The starting design is a 94-residue minibinder that sets its strands and loops against RNA 2',3'-cyclic phosphodiesterase from Thermodesulfobacteriota. Nothing here has been measured: all structures and effects on binding are computational predictions.

Target sequence: MVRAFLAIDLPSDLKKELFKLSKLTLPEGLKVKWVEEANFHLTLHFFGNLPETLIEKISKGGQRIFEPISPFTLNIDEVGIFPVGGNPRVLWIGLKDQSNILKEIDKKLRELLKKLKLEKKEKFHPHITLFRIKELHDIRAFQDYFKRLQEETQKIKGFSFPVKEIVFFKSELKPQGPVYTPLRVFPLRGGAL

Starting binder sequence: MSDEPTYEIILEREFEGYRIIAVFVTDPSGRAAFRVVAAPSLEPGVTAESLLEALKALPLDELPEVFFDPDEEDLYRFVGPRWVEITAAEAKRR

The binder's aromatic F24, F34, F67, Y76, F78 and W83 gather around the target segment from F82 to V90. Its first strand runs beside target K121 to K123, its acidic D69 and E72 pair with target R132, and its P81 to W83 follow target I133 to H137.

## Variant 1: P81V

P81V is flagged as probably far looser than the starting design. The binder's loop proline rests against target H137 and shares a backbone hydrogen bond with target L136. The valine variant cannot be placed reliably, but proline's rigid ring may be what shapes the loop for that bond.

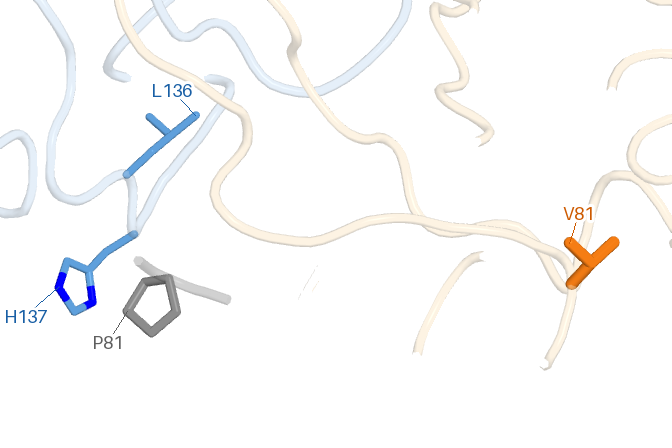
P81V overlaid on the earlier pose near target L136 and H137, with the old side chain gray, the new one orange and target residues blue. In every panel, a dashed line is a polar contact in that particular model; a bond that most other predictions lack is treated as absent in the text.

## Variant 2: F78Q

Upon F78Q, the complex is predicted to form far less readily. F78, in the binder's fifth strand, lies against target N87, and glutamine yields no dependable pose. A flexible amide is probably a poor substitute for the broad ring.

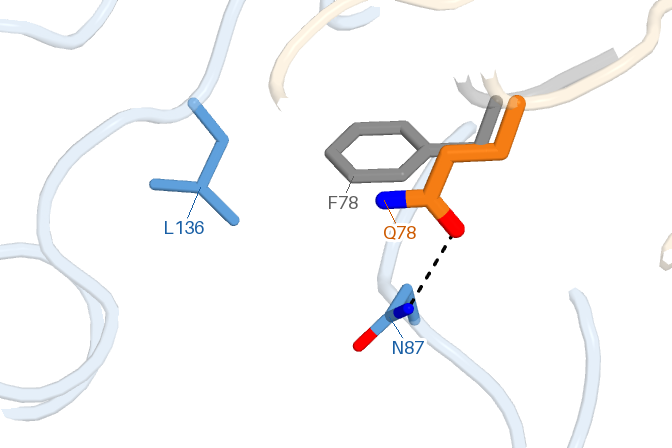
F78Q beside target N87 and L136.

## Variant 3: D71E

Predicted binding with D71E improves, making this the running best. The loop aspartate hydrogen-bonds to target H127. Glutamate keeps that bond and, on the target, also meets T43, hydrogen-bonds to T129 and forms a salt bridge with R132. Its extra methylene apparently brings the same charge within reach of more partners. Binder E12 also gains a backbone hydrogen bond with target K121.

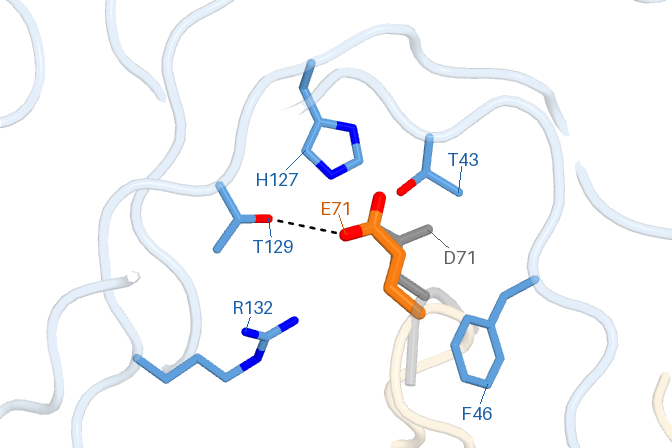
D71E among target T43, F46, H127, T129 and R132.

## Variant 4: E65D

With E65D in the binder, computed affinity falls. The loop glutamate lies against target N87 and hydrogen-bonds to both its side chain and its backbone. Aspartate has the same charge but makes no lasting contact, presumably because it is too short.

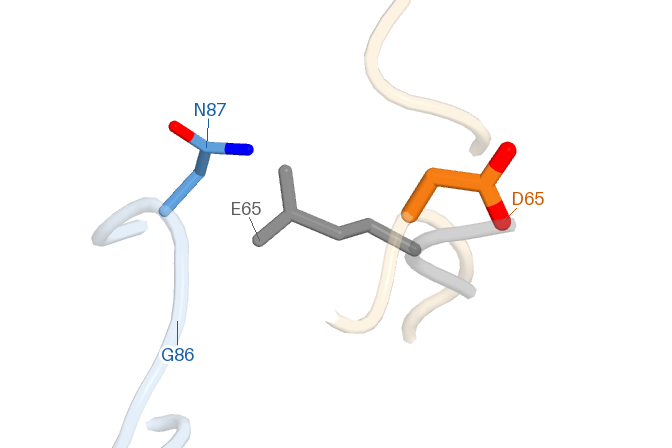
E65D near target G86 and N87.

## Variant 5: D74Q

D74Q is predicted to bind more tightly than the running best and is carried forward with D71E. Neither residue at this fifth-strand position holds a contact with the target. Nearby, binder E72 gains a salt bridge with target R89, and the backbone of binder E71 bonds to target R3. Hydrogen bonds are lost from E71 to target H127 and T129, and from binder R13 to target F46. Removing a charge from this acidic stretch may let its neighbours resettle, though the contacts offer no clear explanation.

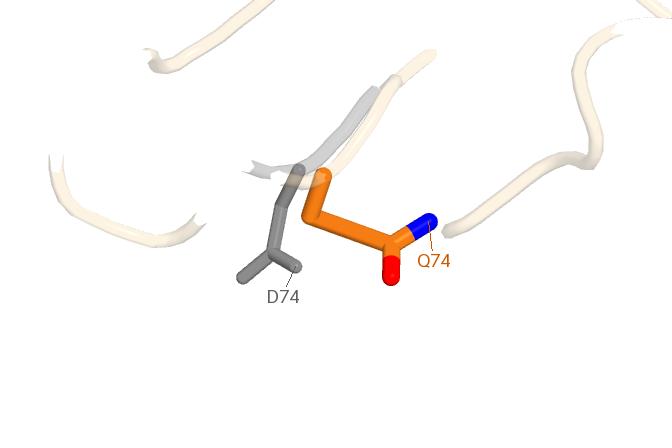
D74Q, with no target residue near enough to be drawn.

## Variant 6: L11K

Upon L11K, the modelled complex forms far less readily. Leucine in the binder's first strand nestles against target E122. Lysine could in principle pair with that acid, yet no reliable pose emerges. Lost nonpolar packing or repulsion from the flanking target K121 and K123 may be responsible.

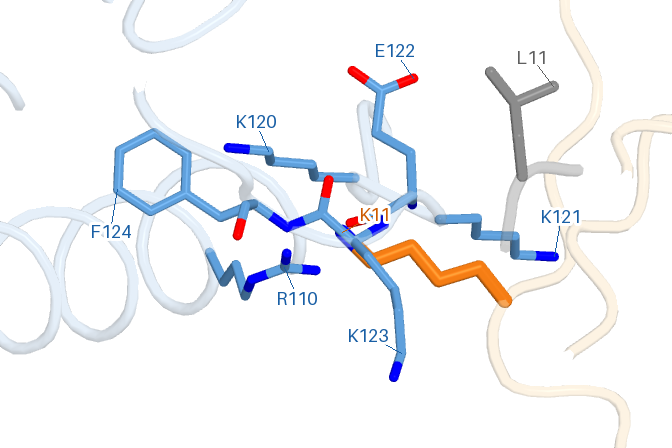
L11K overlaid on the earlier pose, with target R110 and K120 to F124.

## Variant 7: R13I

Binding with R13I is expected to worsen sharply. The first-strand arginine only grazes target F46 and E122, and isoleucine only grazes target K120, while binder E65 gains contact with target G86. Such faint changes do not account for so large a loss.

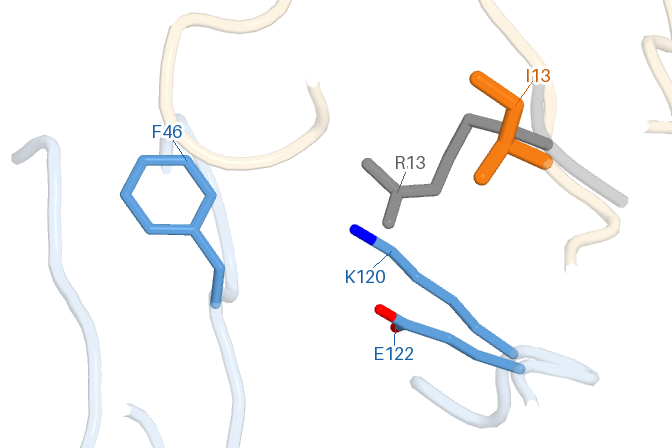
R13I with target F46, K120 and E122.

## Variant 8: F67Y

When F67Y enters the binder, predicted affinity holds, and the edit is not kept. Either ring on the fourth strand sits against target F82, P83, R89 and V90, so the site seems to accept the hydroxyl without rewarding it. Elsewhere, binder E8 loses its packing against target K123.

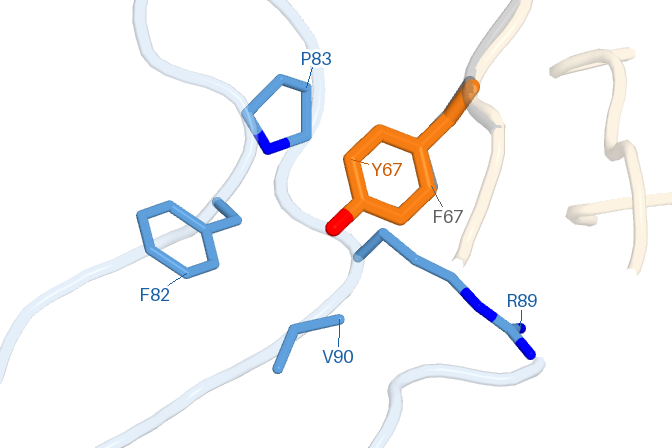
F67Y against target F82, P83, R89 and V90.

## Variant 9: E12T

E12T is predicted to be looser than the running best. The first-strand glutamate engages target K121 through packing, a salt bridge and a backbone-to-backbone hydrogen bond. Threonine merely brushes target K121 and E122, suggesting that the long acidic side chain also helps keep the backbones together.

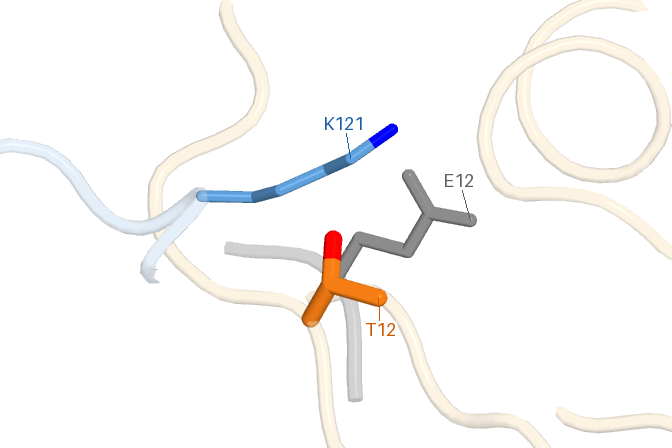
E12T beside target K121.

## Variant 10: F78Q on a new background

Upon F78Q, now alongside D71E + D74Q, the complex is again predicted to form far less readily. Here the phenylalanine spans target N87 and L136. Glutamine touches N87 and hydrogen-bonds to it but gives up L136, while binder E65 loses its packing and side-chain bond to N87. The new hydrogen bond appears to be poor compensation.

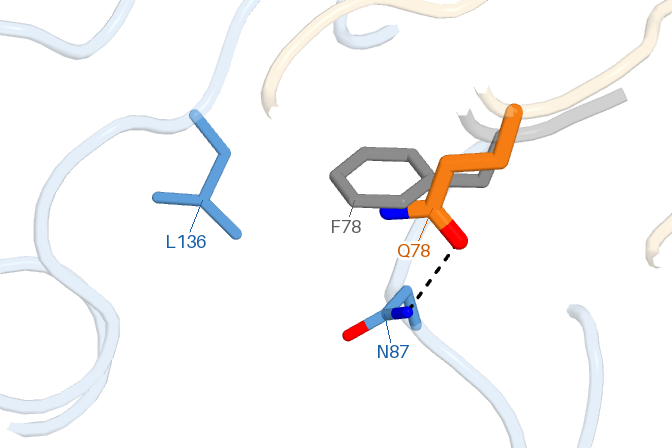
F78Q with target N87 and L136.

## Variant 11: F24Q

Computed binding with F24Q improves, and the running best becomes D71E + D74Q + F24Q. The second-strand phenylalanine leans on target V84. Glutamine preserves that contact and adds a hydrogen bond to the V84 backbone, which plausibly suits a loop with polar backbone groups available. Binder A32 also comes against V84 and binder E71 against target F46, while binder E8 loses packing with target K123.

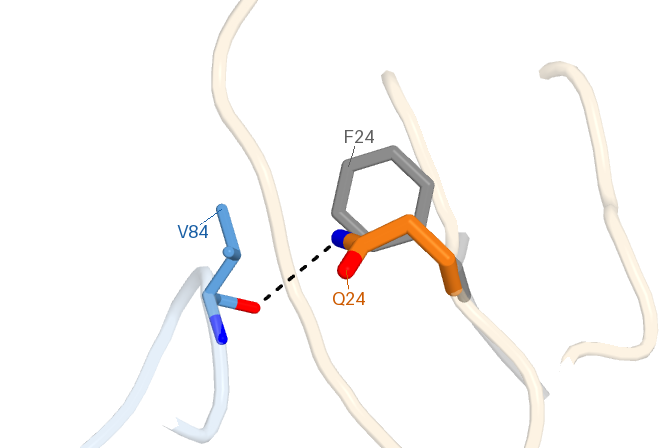
F24Q beside target V84.

## Variant 12: E65N

With E65N in the binder, expected affinity holds, and glutamate stays. Asparagine makes only a glancing contact with target N87 in place of glutamate's hydrogen bonds. Those bonds therefore seem dispensable in some settings, and the contacts leave open why asparagine is tolerated when aspartate is not.

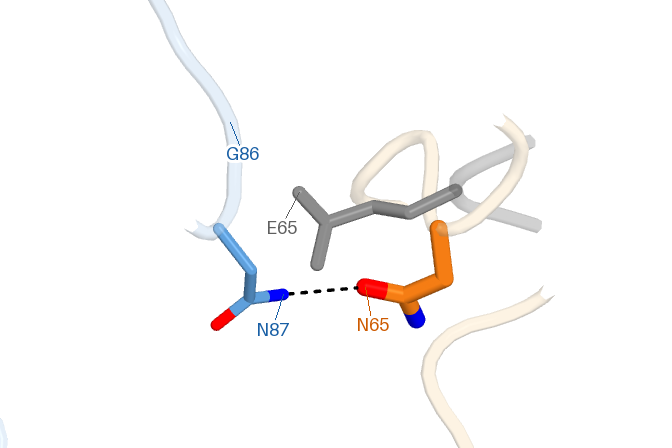
E65N near target G86 and N87.

## Variant 13: W83E

W83E is flagged in the predictions as far looser than the running best. The sixth-strand tryptophan fits against target N87, P88, R89 and I133, and hydrogen-bonds to the backbones of target P88 and K134. The glutamate variant finds no trustworthy pose, probably because a smaller, charged group cannot fill the indole's place.

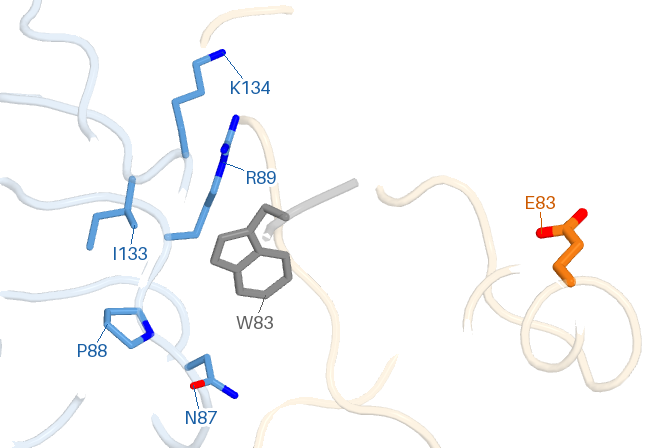
W83E overlaid on the earlier pose, with target N87, P88, R89, I133 and K134.

## Variant 14: E65R

Upon E65R, the modelled complex forms less readily. Arginine loses the hold on target N87 and finds no stable alternative. Binder Q24 also loses its hydrogen bond to target V84, and binder A32 its contact there, so the bulky cation may unsettle the fit along this target loop.

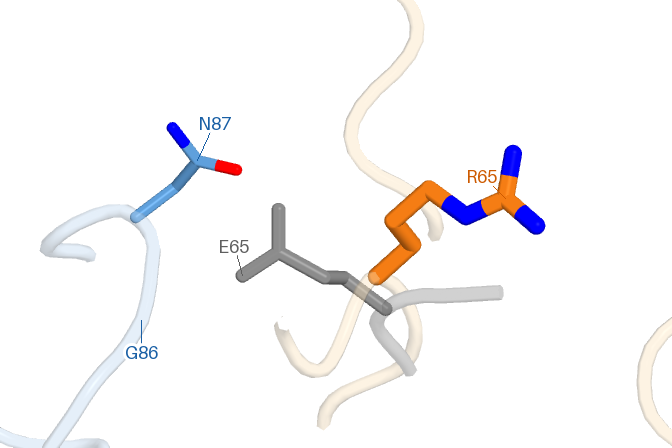
E65R near target G86 and N87.

## Variant 15: R82W

Predicted binding with R82W holds, leaving the running best unchanged. Arginine and tryptophan both lie against target E135 from the sixth strand, which suggests that positive charge is not required here. Binder E72 loses its backbone hydrogen bond to target R3 at no evident net cost.

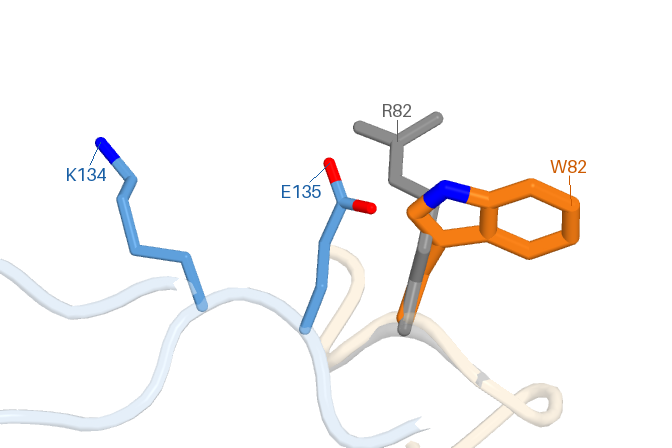
R82W beside target K134 and E135.

## Variant 16: D69W

When D69W enters the binder, computed affinity falls steeply. The fourth-strand aspartate forms a salt bridge with target R132, whereas the tryptophan variant has no well-defined bound arrangement. Both the missing charge and the added bulk could contribute.

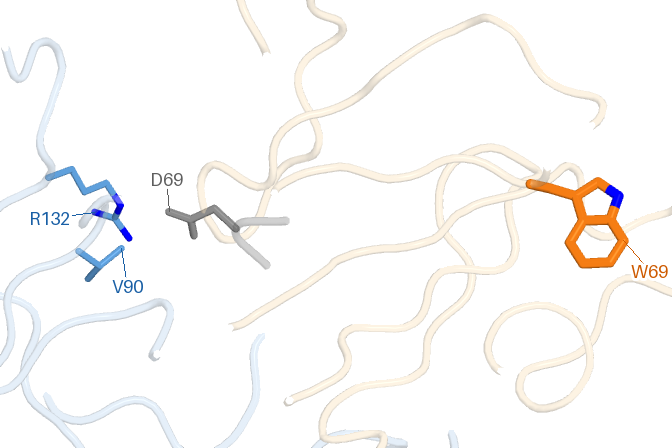
D69W overlaid on the earlier pose, with target V90 and R132.

## Variant 17: E73H

E73H is predicted to be about indistinguishable from the running best and is not adopted. Both fifth-strand side chains rest on target F46 and G48, a contact that apparently needs no acid. Binder E71 regains its hydrogen bond to target T129 but loses its backbone bond to target R3 and its contact with F46.

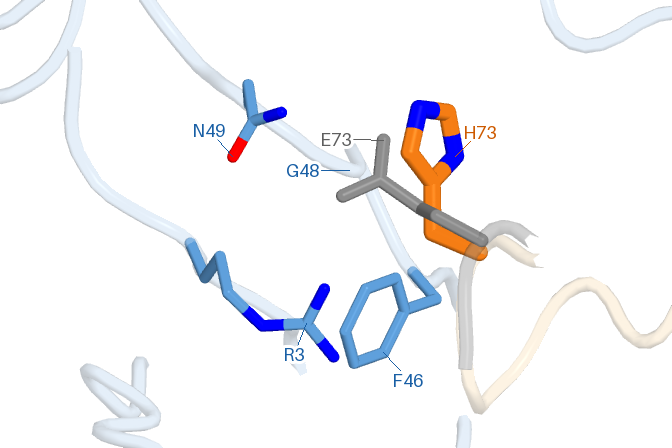
E73H with target R3, F46, G48 and N49.

## The resulting design

The best design overall carries F24Q + D71E + D74Q. It is predicted to bind far better than the start, and its interface is modelled with confidence.

Final binder sequence: MSDEPTYEIILEREFEGYRIIAVQVTDPSGRAAFRVVAAPSLEPGVTAESLLEALKALPLDELPEVFFDPEEEQLYRFVGPRWVEITAAEAKRR

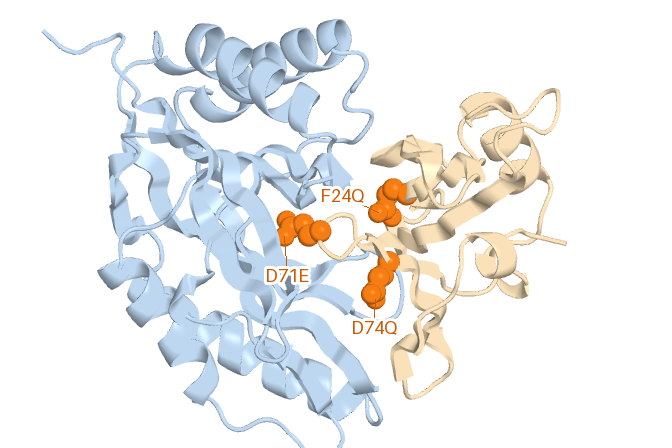
The whole final complex, with the target pale blue, the binder pale orange and the side chains changed by F24Q + D71E + D74Q as orange spheres.

The predictions favor large rings at binder positions 78 and 83 around the target's N87 loop, with either phenylalanine or tyrosine at 67. At binder position 24 they prefer glutamine, which can both touch target V84 and bond to its backbone. Facing target R132 they favor acids, with aspartate at binder position 69 and the longer glutamate at 71, while neutral glutamine is preferred to aspartate at 74. They also favor keeping binder L11 and E12 along target K121 and E122, binder P81 beside target L136, and binder R13 despite its sparse contacts.

The binder has some latitude, accepting asparagine at 65, histidine at 73 and tryptophan at 82. The predictions discourage aspartate or arginine at 65, a bulky neutral residue at 69, and trading the packing side chains at 11, 78 or 83 for the polar or charged ones tried here.